# An antibody against a lysine-rich helix of an isochorismatase family protein

A lysine on one of the target's helices sits among several side chains of the antibody's light chain, with two more lysines close by. The target is an isochorismatase family protein from Hungatella, possibly a single domain of it, and the binder is an antibody Fv. Every structure and outcome here is computed, and none is measured.

Target: MIRRICCAFSDPGLLELLHQHSVTEIEIIGTDGCCCVASSAVDACKSGFHVTLPCEFIGVRNMAKFKERKKKLAEDGITIL

Starting design: VH: QVQLQESGPGLVAPSQSLSITCTVSGFSITHAIINWVRQPPGKGLEWLGMIVSERYIRYNSALKSRLSISKDNSKSQVFLKMNSLHTDDTARYYCARGDHKGLDYWGQGTTVTVSS VL: DIVLTQSPASLSASVGETVTITCRASGNDIYDLAWYQQKQGKSPQLLVYYYNDLADGVPSRFSGSGSGTQYSLKINSLQPDDFGSYYCQHTSGPYTFGGGTKLEIK

A model of the two together, with the target as the first chain:
């Protein structure tokens, strides 16, 4: 099951709740792509979810920094659109 | 190791529909980004659309009313359908794997000719 | 939608020369731009991504540059194998290709 969540300083209890509802795939949106979005994506990936970042819904202040961050996120198996 | 191969009808009449299958090996398509691109004879590349999942399908806005992209993860196949064909739809049709960097692996393409 | 305007549409050059091909985006700044090489009768191959990063196995005589809406591909010391067509593409949606540049041997 796929669920879209807005990055808002992710709570560890949210990931646990999503597991309880049989969610296996998460889309993460919000601001900033280098900060809250990226850390939430890594945490969800570590918790066993498949993570997708649809960049059209992700706000970014520093595009050059985000390009480097995207490379690292993709190495972790996160799908970046 | 990574391979994509297109299979299509070759010749199709105008007003009919085109169906092309992209068969993939060497990676799982479950979370992969698979794109369709075409190239008319002697002309440039035109992006048609992409699929990641049933919830993430994107189309070229000029063609989207005529296009449908779907896939079967268990068969490692991605499908392109285009309705209401014109002779201008004559092209070589490619499937390609995207990642965050761009289209890193391409099939060899299949030629579709739209002619009476 | 984004329009990518490549120039020149065609270019003749000799082995050993340096050439530059440009790609200009309409509208907003872009940074997710790729360059592809297509040799006659072959599928395209990725050369550059994120406007200035070389894809694996691409010789360092290729380089990408640019900012905002204007980008370039530079090929130093042209080799016989470099002749063909070159395309830019926006890679973070919309996924539009430029019109192409044909590089021919002089």
């Amino acid at each position: 099951m796929i669920r879209r969540i807005c990055c808002a300083f992710s709570d560890p209890g949210l990931l646990e709740l999503l597991h309880q509802h049989s969610v296996t795939e998460i889309e993460i949106i919000g601001t900033d792509g280098c900060c809250c979005v990226a850390s939430s994506a890594v945490d969800a990936c570590k918790s066993g979810f498949h993570v997708t970042l649809p960049c059209e819904f992700i706000g970014v202040r520093n595009m050059a920094k985000f390009k480097e961050r995207k490379k690292k996120l993709a190495e972790d198996g996160i799908t970046i659109l | 190791q990574v391979q994509l191969q297109e299979s299509g009808p070759g010749l199709v009449a105008p007003s009919q529909s085109l169906s092309i299958t992209c068969t993939v090996s060497g990676f799982s398509i479950t979370h992969a980004i698979i794109n369709w691109v075409r190239q008319p004879p002697g002309k440039g590349l035109e992006w048609l659309g992409m699929i990641v999942s049933e919830r993430y399908i994107r189309y070229n806005s000029a063609l989207k009313s005529r296009l449908s992209i779907s896939k079967d993860n268990s068969k490692s196949q991605v499908f392109l359908k285009m309705n209401s064909l014109h002779t201008d739809d004559t092209a070589r049709y490619y499937c390609a794997r995207g990642d965050h960097k761009g289209l890193d692996y391409w099939g060899q393409g299949t030629t579709v000719t739209v002619s009476s | 939608d984004i329009v990518l305007t490549q120039s020149p549409a065609s270019l003749s050059a000799s082995v050993g020369e340096t050439v530059t091909i440009t790609c200009r985006a309409s509208g907003n700044d872009i940074y997710d731009l790729a360059w592809y090489q297509q040799k006659q009768g072959k599928s395209p191959q990725l050369l550059v991504y994120y406007y200035n990063d070389l894809a694996d196995g691409v010789p360092s005589r290729f380089s990408g540059s640019g900012s905002g809406t204007q980008y370039s591909l530079k090929i130093n010391s042209l080799q016989p194998d470099d002749f063909g067509s070159y395309y830019c593409q926006h890679t973070s949606g919309p996924y539009t290709f430029g019109g192409g540049t044909k590089l021919e041997i002089k």

H: and L: mark heavy- and light-chain residues, numbered sequentially along each chain. Target residues carry no prefix. The light chain faces the helical lysines K67, K70 and K71, while the heavy chain covers strands that include T79, I80 and L81. Each design is compared with the baseline, the best design so far.

## The helical lysines

It is L:Y50R that comes first, and predicted binding worsens sharply. In CDR-L2, L:Y50 lies against K67, K70 and K71 and makes a backbone hydrogen bond to K67. The arginine variant cannot be placed reliably on the target. A likely reason is repulsion, since a positive charge now occupies a spot lined with lysines.

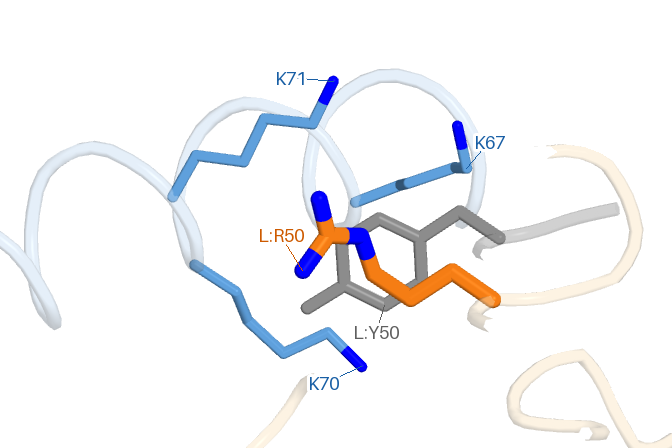
L:Y50R beside K67, K70 and K71, with the old side chain in gray, the new one in orange and target residues in blue. Dashes in these pictures mark polar contacts in a single prediction; the text counts only contacts that most of the models share.

## The strands and their surroundings

The H:I33N/H:V52S/H:R58K variant shows greatly reduced binding in the prediction. In the baseline, H:I33 of CDR-H1 rests on T79 and L81. In CDR-H2, H:V52 also touches L81, and H:R58 forms a salt bridge with E56. The variant has no dependable pose. Surrounding a leucine with polar groups probably costs hydrophobic packing, though the lysine swap may contribute.

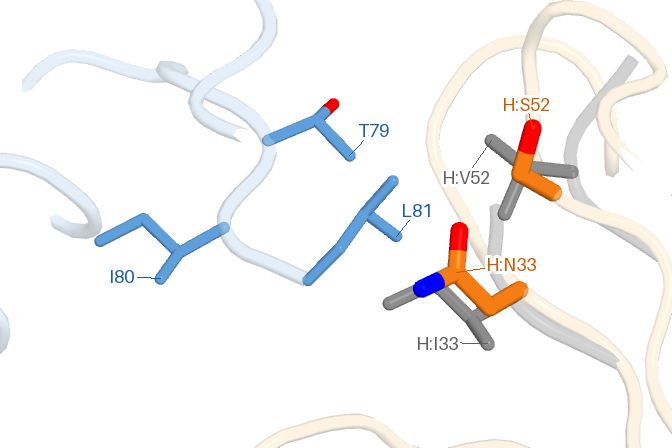
H:I33N and H:V52S near T79, I80 and L81, with the variant laid onto the baseline's pose.

One would expect H:I33L/H:Y56F to bind about as tightly as the baseline. Leucine keeps the L81 contact and lets go of T79. In CDR-H2, H:Y56 lies against E27, P54 and L81, and phenylalanine retains all but P54. Both replacements are hydrophobic, which may be what L81 chiefly needs.

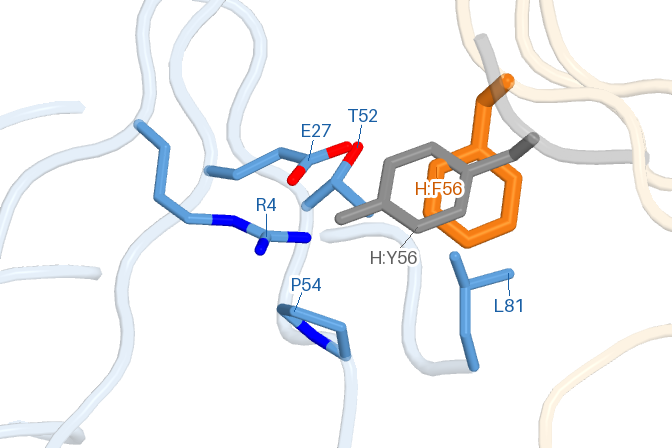
H:Y56F among R4, E27, T52, P54 and L81.

The next change is H:Y56W/L:Y50N/L:D53N, and the predicted outcome is little change. Tryptophan keeps the tyrosine's contacts, reaches F57 and hydrogen-bonds to E27. H:R55 gains a salt bridge with E27 but approaches the like-charged R4, while H:H100 in CDR-H3 loses I80.

On the helix, L:N50 touches only K67. L:N53 gives up the aspartate's salt bridges to K67 and K71, along with its unfavorable closeness to E68. Gains and losses may be cancelling.

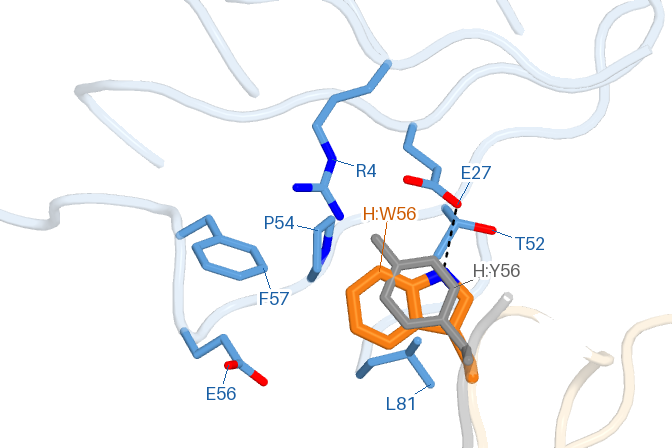
H:Y56W among R4, E27, T52, P54, E56, F57 and L81.

H:R55Y/H:Y56F/L:Y50M is thought to leave the binder about as able to bind. H:Y55 rests on I2 as the arginine does, and H:F56 adds T52 to its contacts. H:H100 trades contact with A74 for a backbone hydrogen bond with I80. L:M50 still lies along the lysines, without the hydrogen bond, suggesting that an uncharged chain can stand in for the ring.

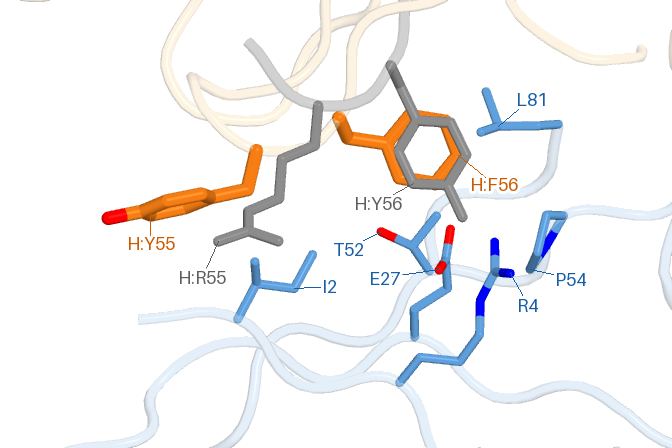
H:Y56F and H:R55Y near I2, R4, E27, T52, P54 and L81.

With H:R55K/H:Y56F in place, predicted binding stays about level. Lysine also leans on I2, and phenylalanine again adds T52. Position H:55 appears to supply a carbon surface for I2, which quite different side chains can offer.

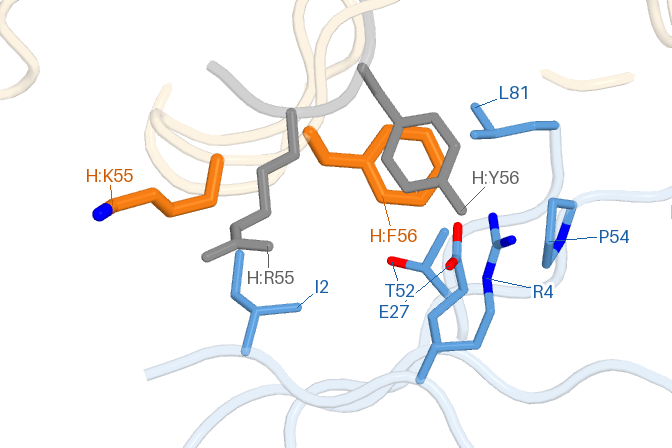
H:Y56F and H:R55K near I2, R4, E27, T52, P54 and L81.

## CDR-L2 and the CDR-H2 aromatic

For L:Y50G/L:Y51R/L:D53E, computed binding worsens. These edits remove the side chain lying across the lysines, put a positive charge where L:Y51 grazes K67, and lengthen the acid that pairs with K67 and K71. No reliable pose emerges. The arginine could be repelled by K67, but its effect is not separated from the others.

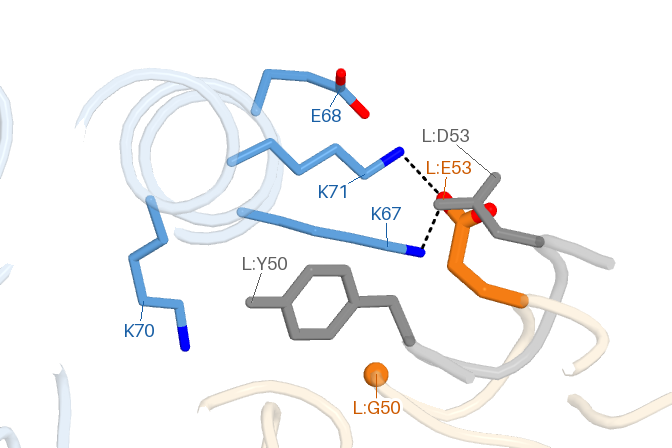
L:D53E and L:Y50G beside K67, E68, K70 and K71.

H:Y56F alone shows essentially unchanged binding in the model. The ring stays on E27 and L81, here exchanging P54 for T52. The tyrosine hydroxyl therefore seems dispensable in this baseline.

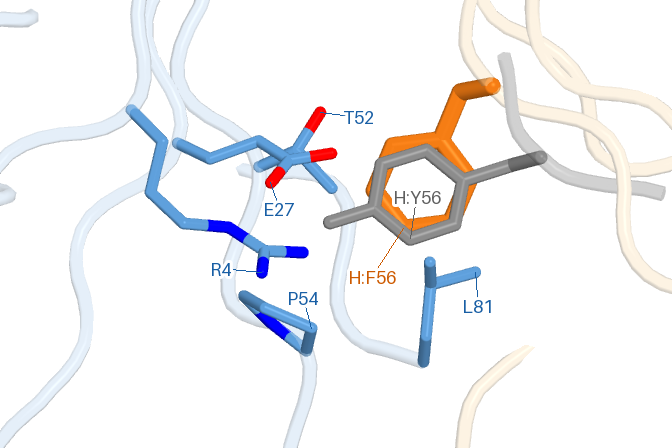
H:Y56F among R4, E27, T52, P54 and L81.

One would expect L:Y50N/L:Y51A/L:D53S to bind more weakly than the baseline. CDR-L2 loses both aromatic rings and the acid facing K67 and K71, and the pose becomes uncertain. L:Y50N was tolerated earlier alongside a neutral L:53, so L:Y51 may matter more than its faint contact suggests. That earlier design also had H:W56, however, which may have compensated.

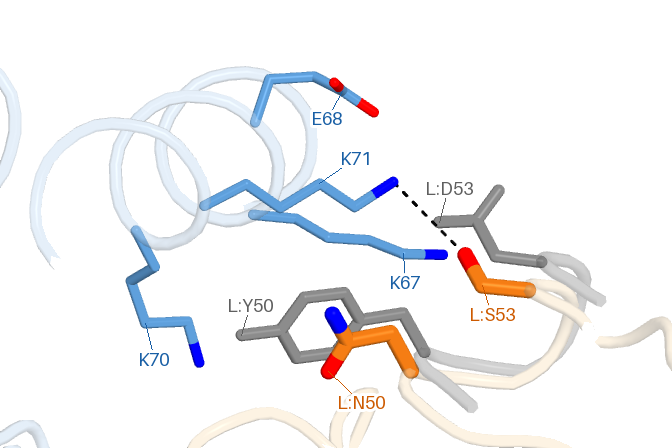
L:Y50N and L:D53S beside K67, E68, K70 and K71.

## The E56 loop and the helix

A single change is made in CDR-L3, L:S92V, and the predicted outcome is an improvement. Serine makes no lasting contact with the target, whereas valine settles against the loop residues C55 and E56. Its branched, nonpolar side chain probably covers surface that serine leaves unused. This design becomes the baseline.

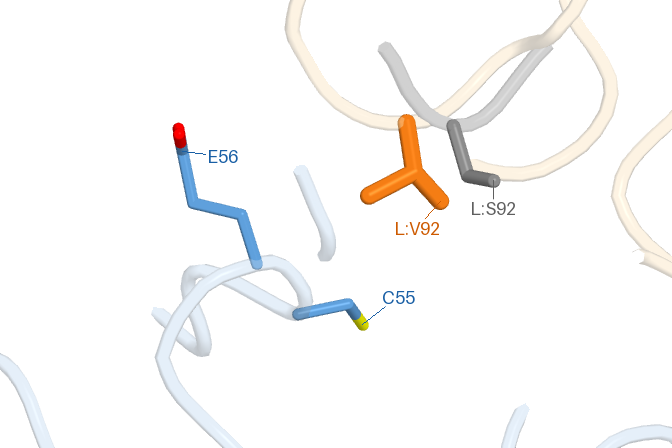
L:S92V beside C55 and E56.

H:I34L/L:N52D/L:P94I is predicted to leave the binder better able to bind. At L:52 in CDR-L2, a hydrogen bond to K67 becomes a salt bridge, since aspartate has much the shape of asparagine but carries a complementary charge. Neither H:34 nor L:94 touches the target steadily, before or after.

Elsewhere, L:Y51 now rests on K67, H:Y56 loses E27 and hydrogen-bonds to E56, and H:I33 loses T79. The salt bridge is an appealing explanation, but no design tests it alone. All three edits carry forward.

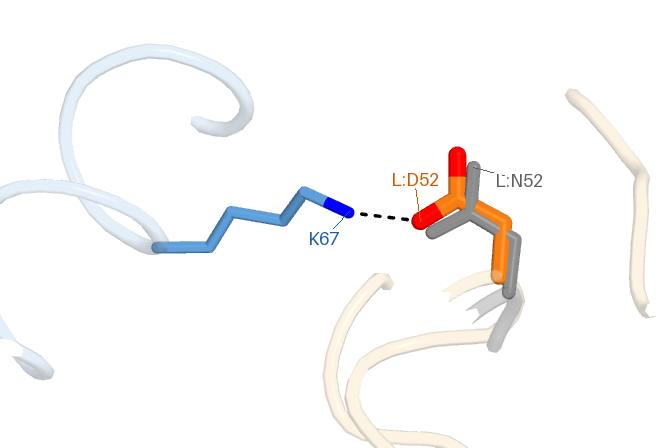
L:N52D beside K67.

With H:V52P/L:D32N/L:Y49T in place, predicted binding falls steeply. Proline replaces the valine on L81 and may distort CDR-H2. Asparagine removes the charge with which L:D32, in CDR-L1, pairs with K70. Threonine shortens a framework side chain that brushes K71. The variant has no trustworthy pose, and any of these edits could be responsible.

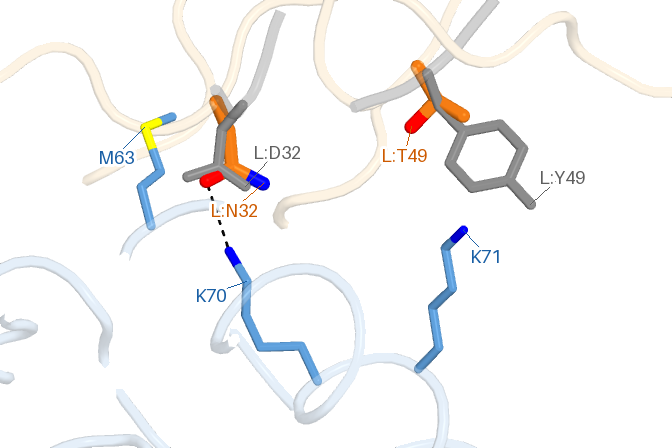
L:D32N and L:Y49T near M63, K70 and K71.

For H:R55L/H:H100L/L:Y50A, modelled binding roughly holds. H:L55 keeps the I2 contact, and H:R58 comes close to the like-charged R4. Where H:H100 touches K71, A74 and I80, leucine lies on K70 and K71. L:A50 reaches only K67.

Leucine may be covering the lysine surface that the tyrosine vacates. Tolerance of alanine here also fits the idea that arginine's problem at L:50 is its charge, more than the loss of the ring.

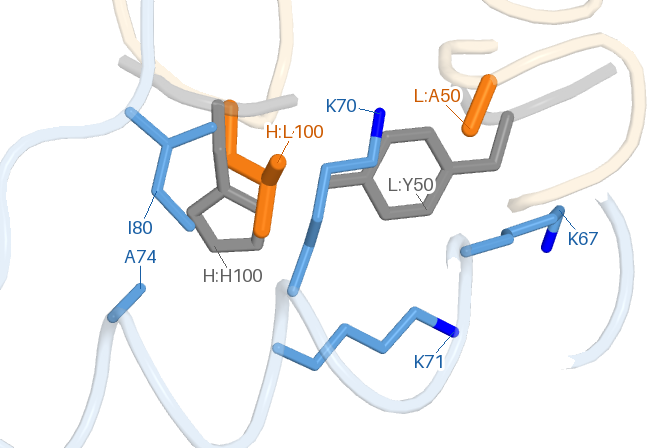
H:H100L and L:Y50A near K67, K70, K71, A74 and I80.

L:G93H shows reduced binding in the prediction. This CDR-L3 glycine only skims E56, while histidine lies against it and forms a hydrogen bond. Those added contacts do not explain the decline. The loop may need glycine's backbone freedom.

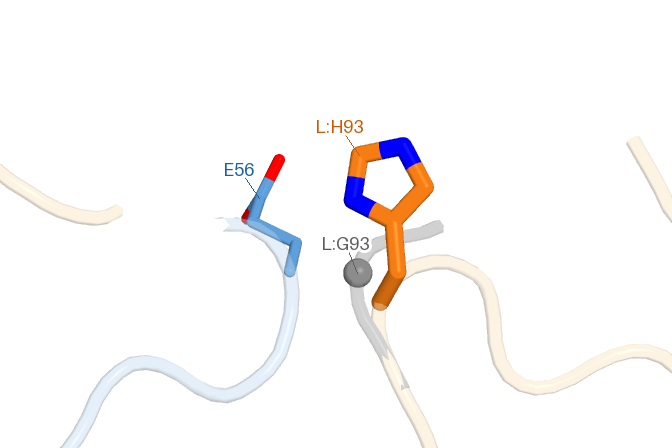
L:G93H beside E56.

One would expect H:A32K/L:Y31W to bind more tightly than the baseline. In CDR-L1, L:Y31 touches M63 and A64, while tryptophan rests on M63 only. Position H:32 has no steady contact as either residue, but its neighbor H:H31 gains a hydrogen bond to E25. The broad indole may suit methionine, or lysine may subtly reposition CDR-H1. The two effects are not separated, and both edits are kept.

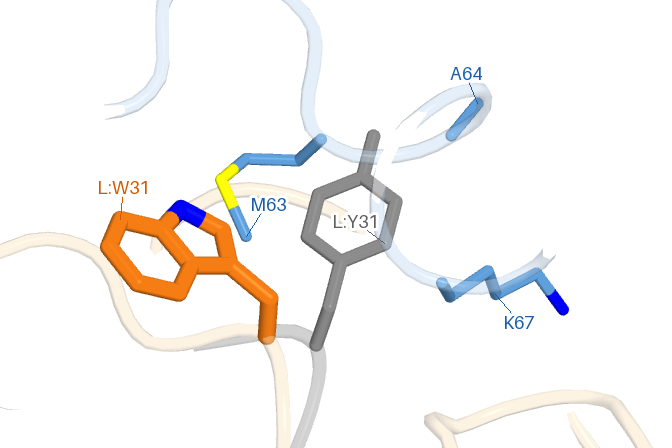
L:Y31W near M63, A64 and K67.

## The whole interface

The best design is H:A32K/H:I34L/L:Y31W/L:N52D/L:S92V/L:P94I. It is predicted to bind far better than the starting design, with a confidently modelled interface.

Final design: VH: QVQLQESGPGLVAPSQSLSITCTVSGFSITHKILNWVRQPPGKGLEWLGMIVSERYIRYNSALKSRLSISKDNSKSQVFLKMNSLHTDDTARYYCARGDHKGLDYWGQGTTVTVSS VL: DIVLTQSPASLSASVGETVTITCRASGNDIWDLAWYQQKQGKSPQLLVYYYDDLADGVPSRFSGSGSGTQYSLKINSLQPDDFGSYYCQHTVGIYTFGGGTKLEIK

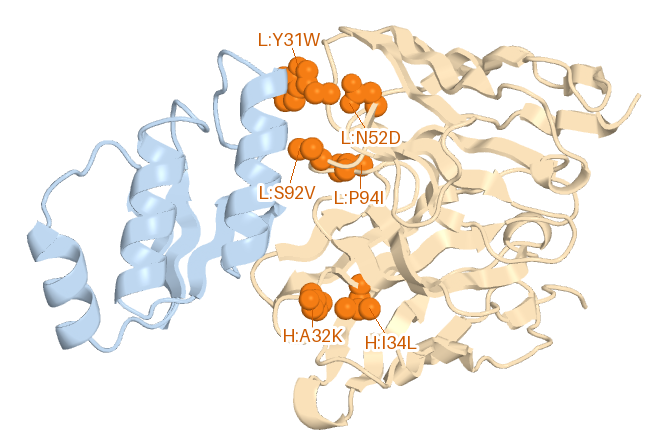
The final complex, with the target in pale blue, the binder in pale orange and side chains that differ from the start as orange spheres.

## What this target wants

On the helix, the predictions favor acids and uncharged packing surfaces. L:D32 pairs with K70, L:D52 with K67, and L:D53 with K67 and K71. L:Y49, L:Y50 and L:Y51 lie against the lysines, with H:H100 alongside, and L:W31 covers M63. L:50 accepts several neutral residues, depending on the accompanying edits.

On the strands, they favor hydrophobic side chains around L81: isoleucine or leucine at H:33, valine at H:52 and an aromatic at H:56. H:55 is permissive, with each residue tried still reaching I2, and H:H31 meets E25. At the loop, the preferred arrangement has H:R58 paired with E56 and valine at L:92, the only gain traced to a single edit.

The predictions argue against arginine facing the lysines, stripping both CDR-L2 rings at L:50 and L:51, and histidine in place of L:G93. Polar residues around L81, proline at H:52 and a neutral L:32 also call for caution, though each appears only in combination with other edits.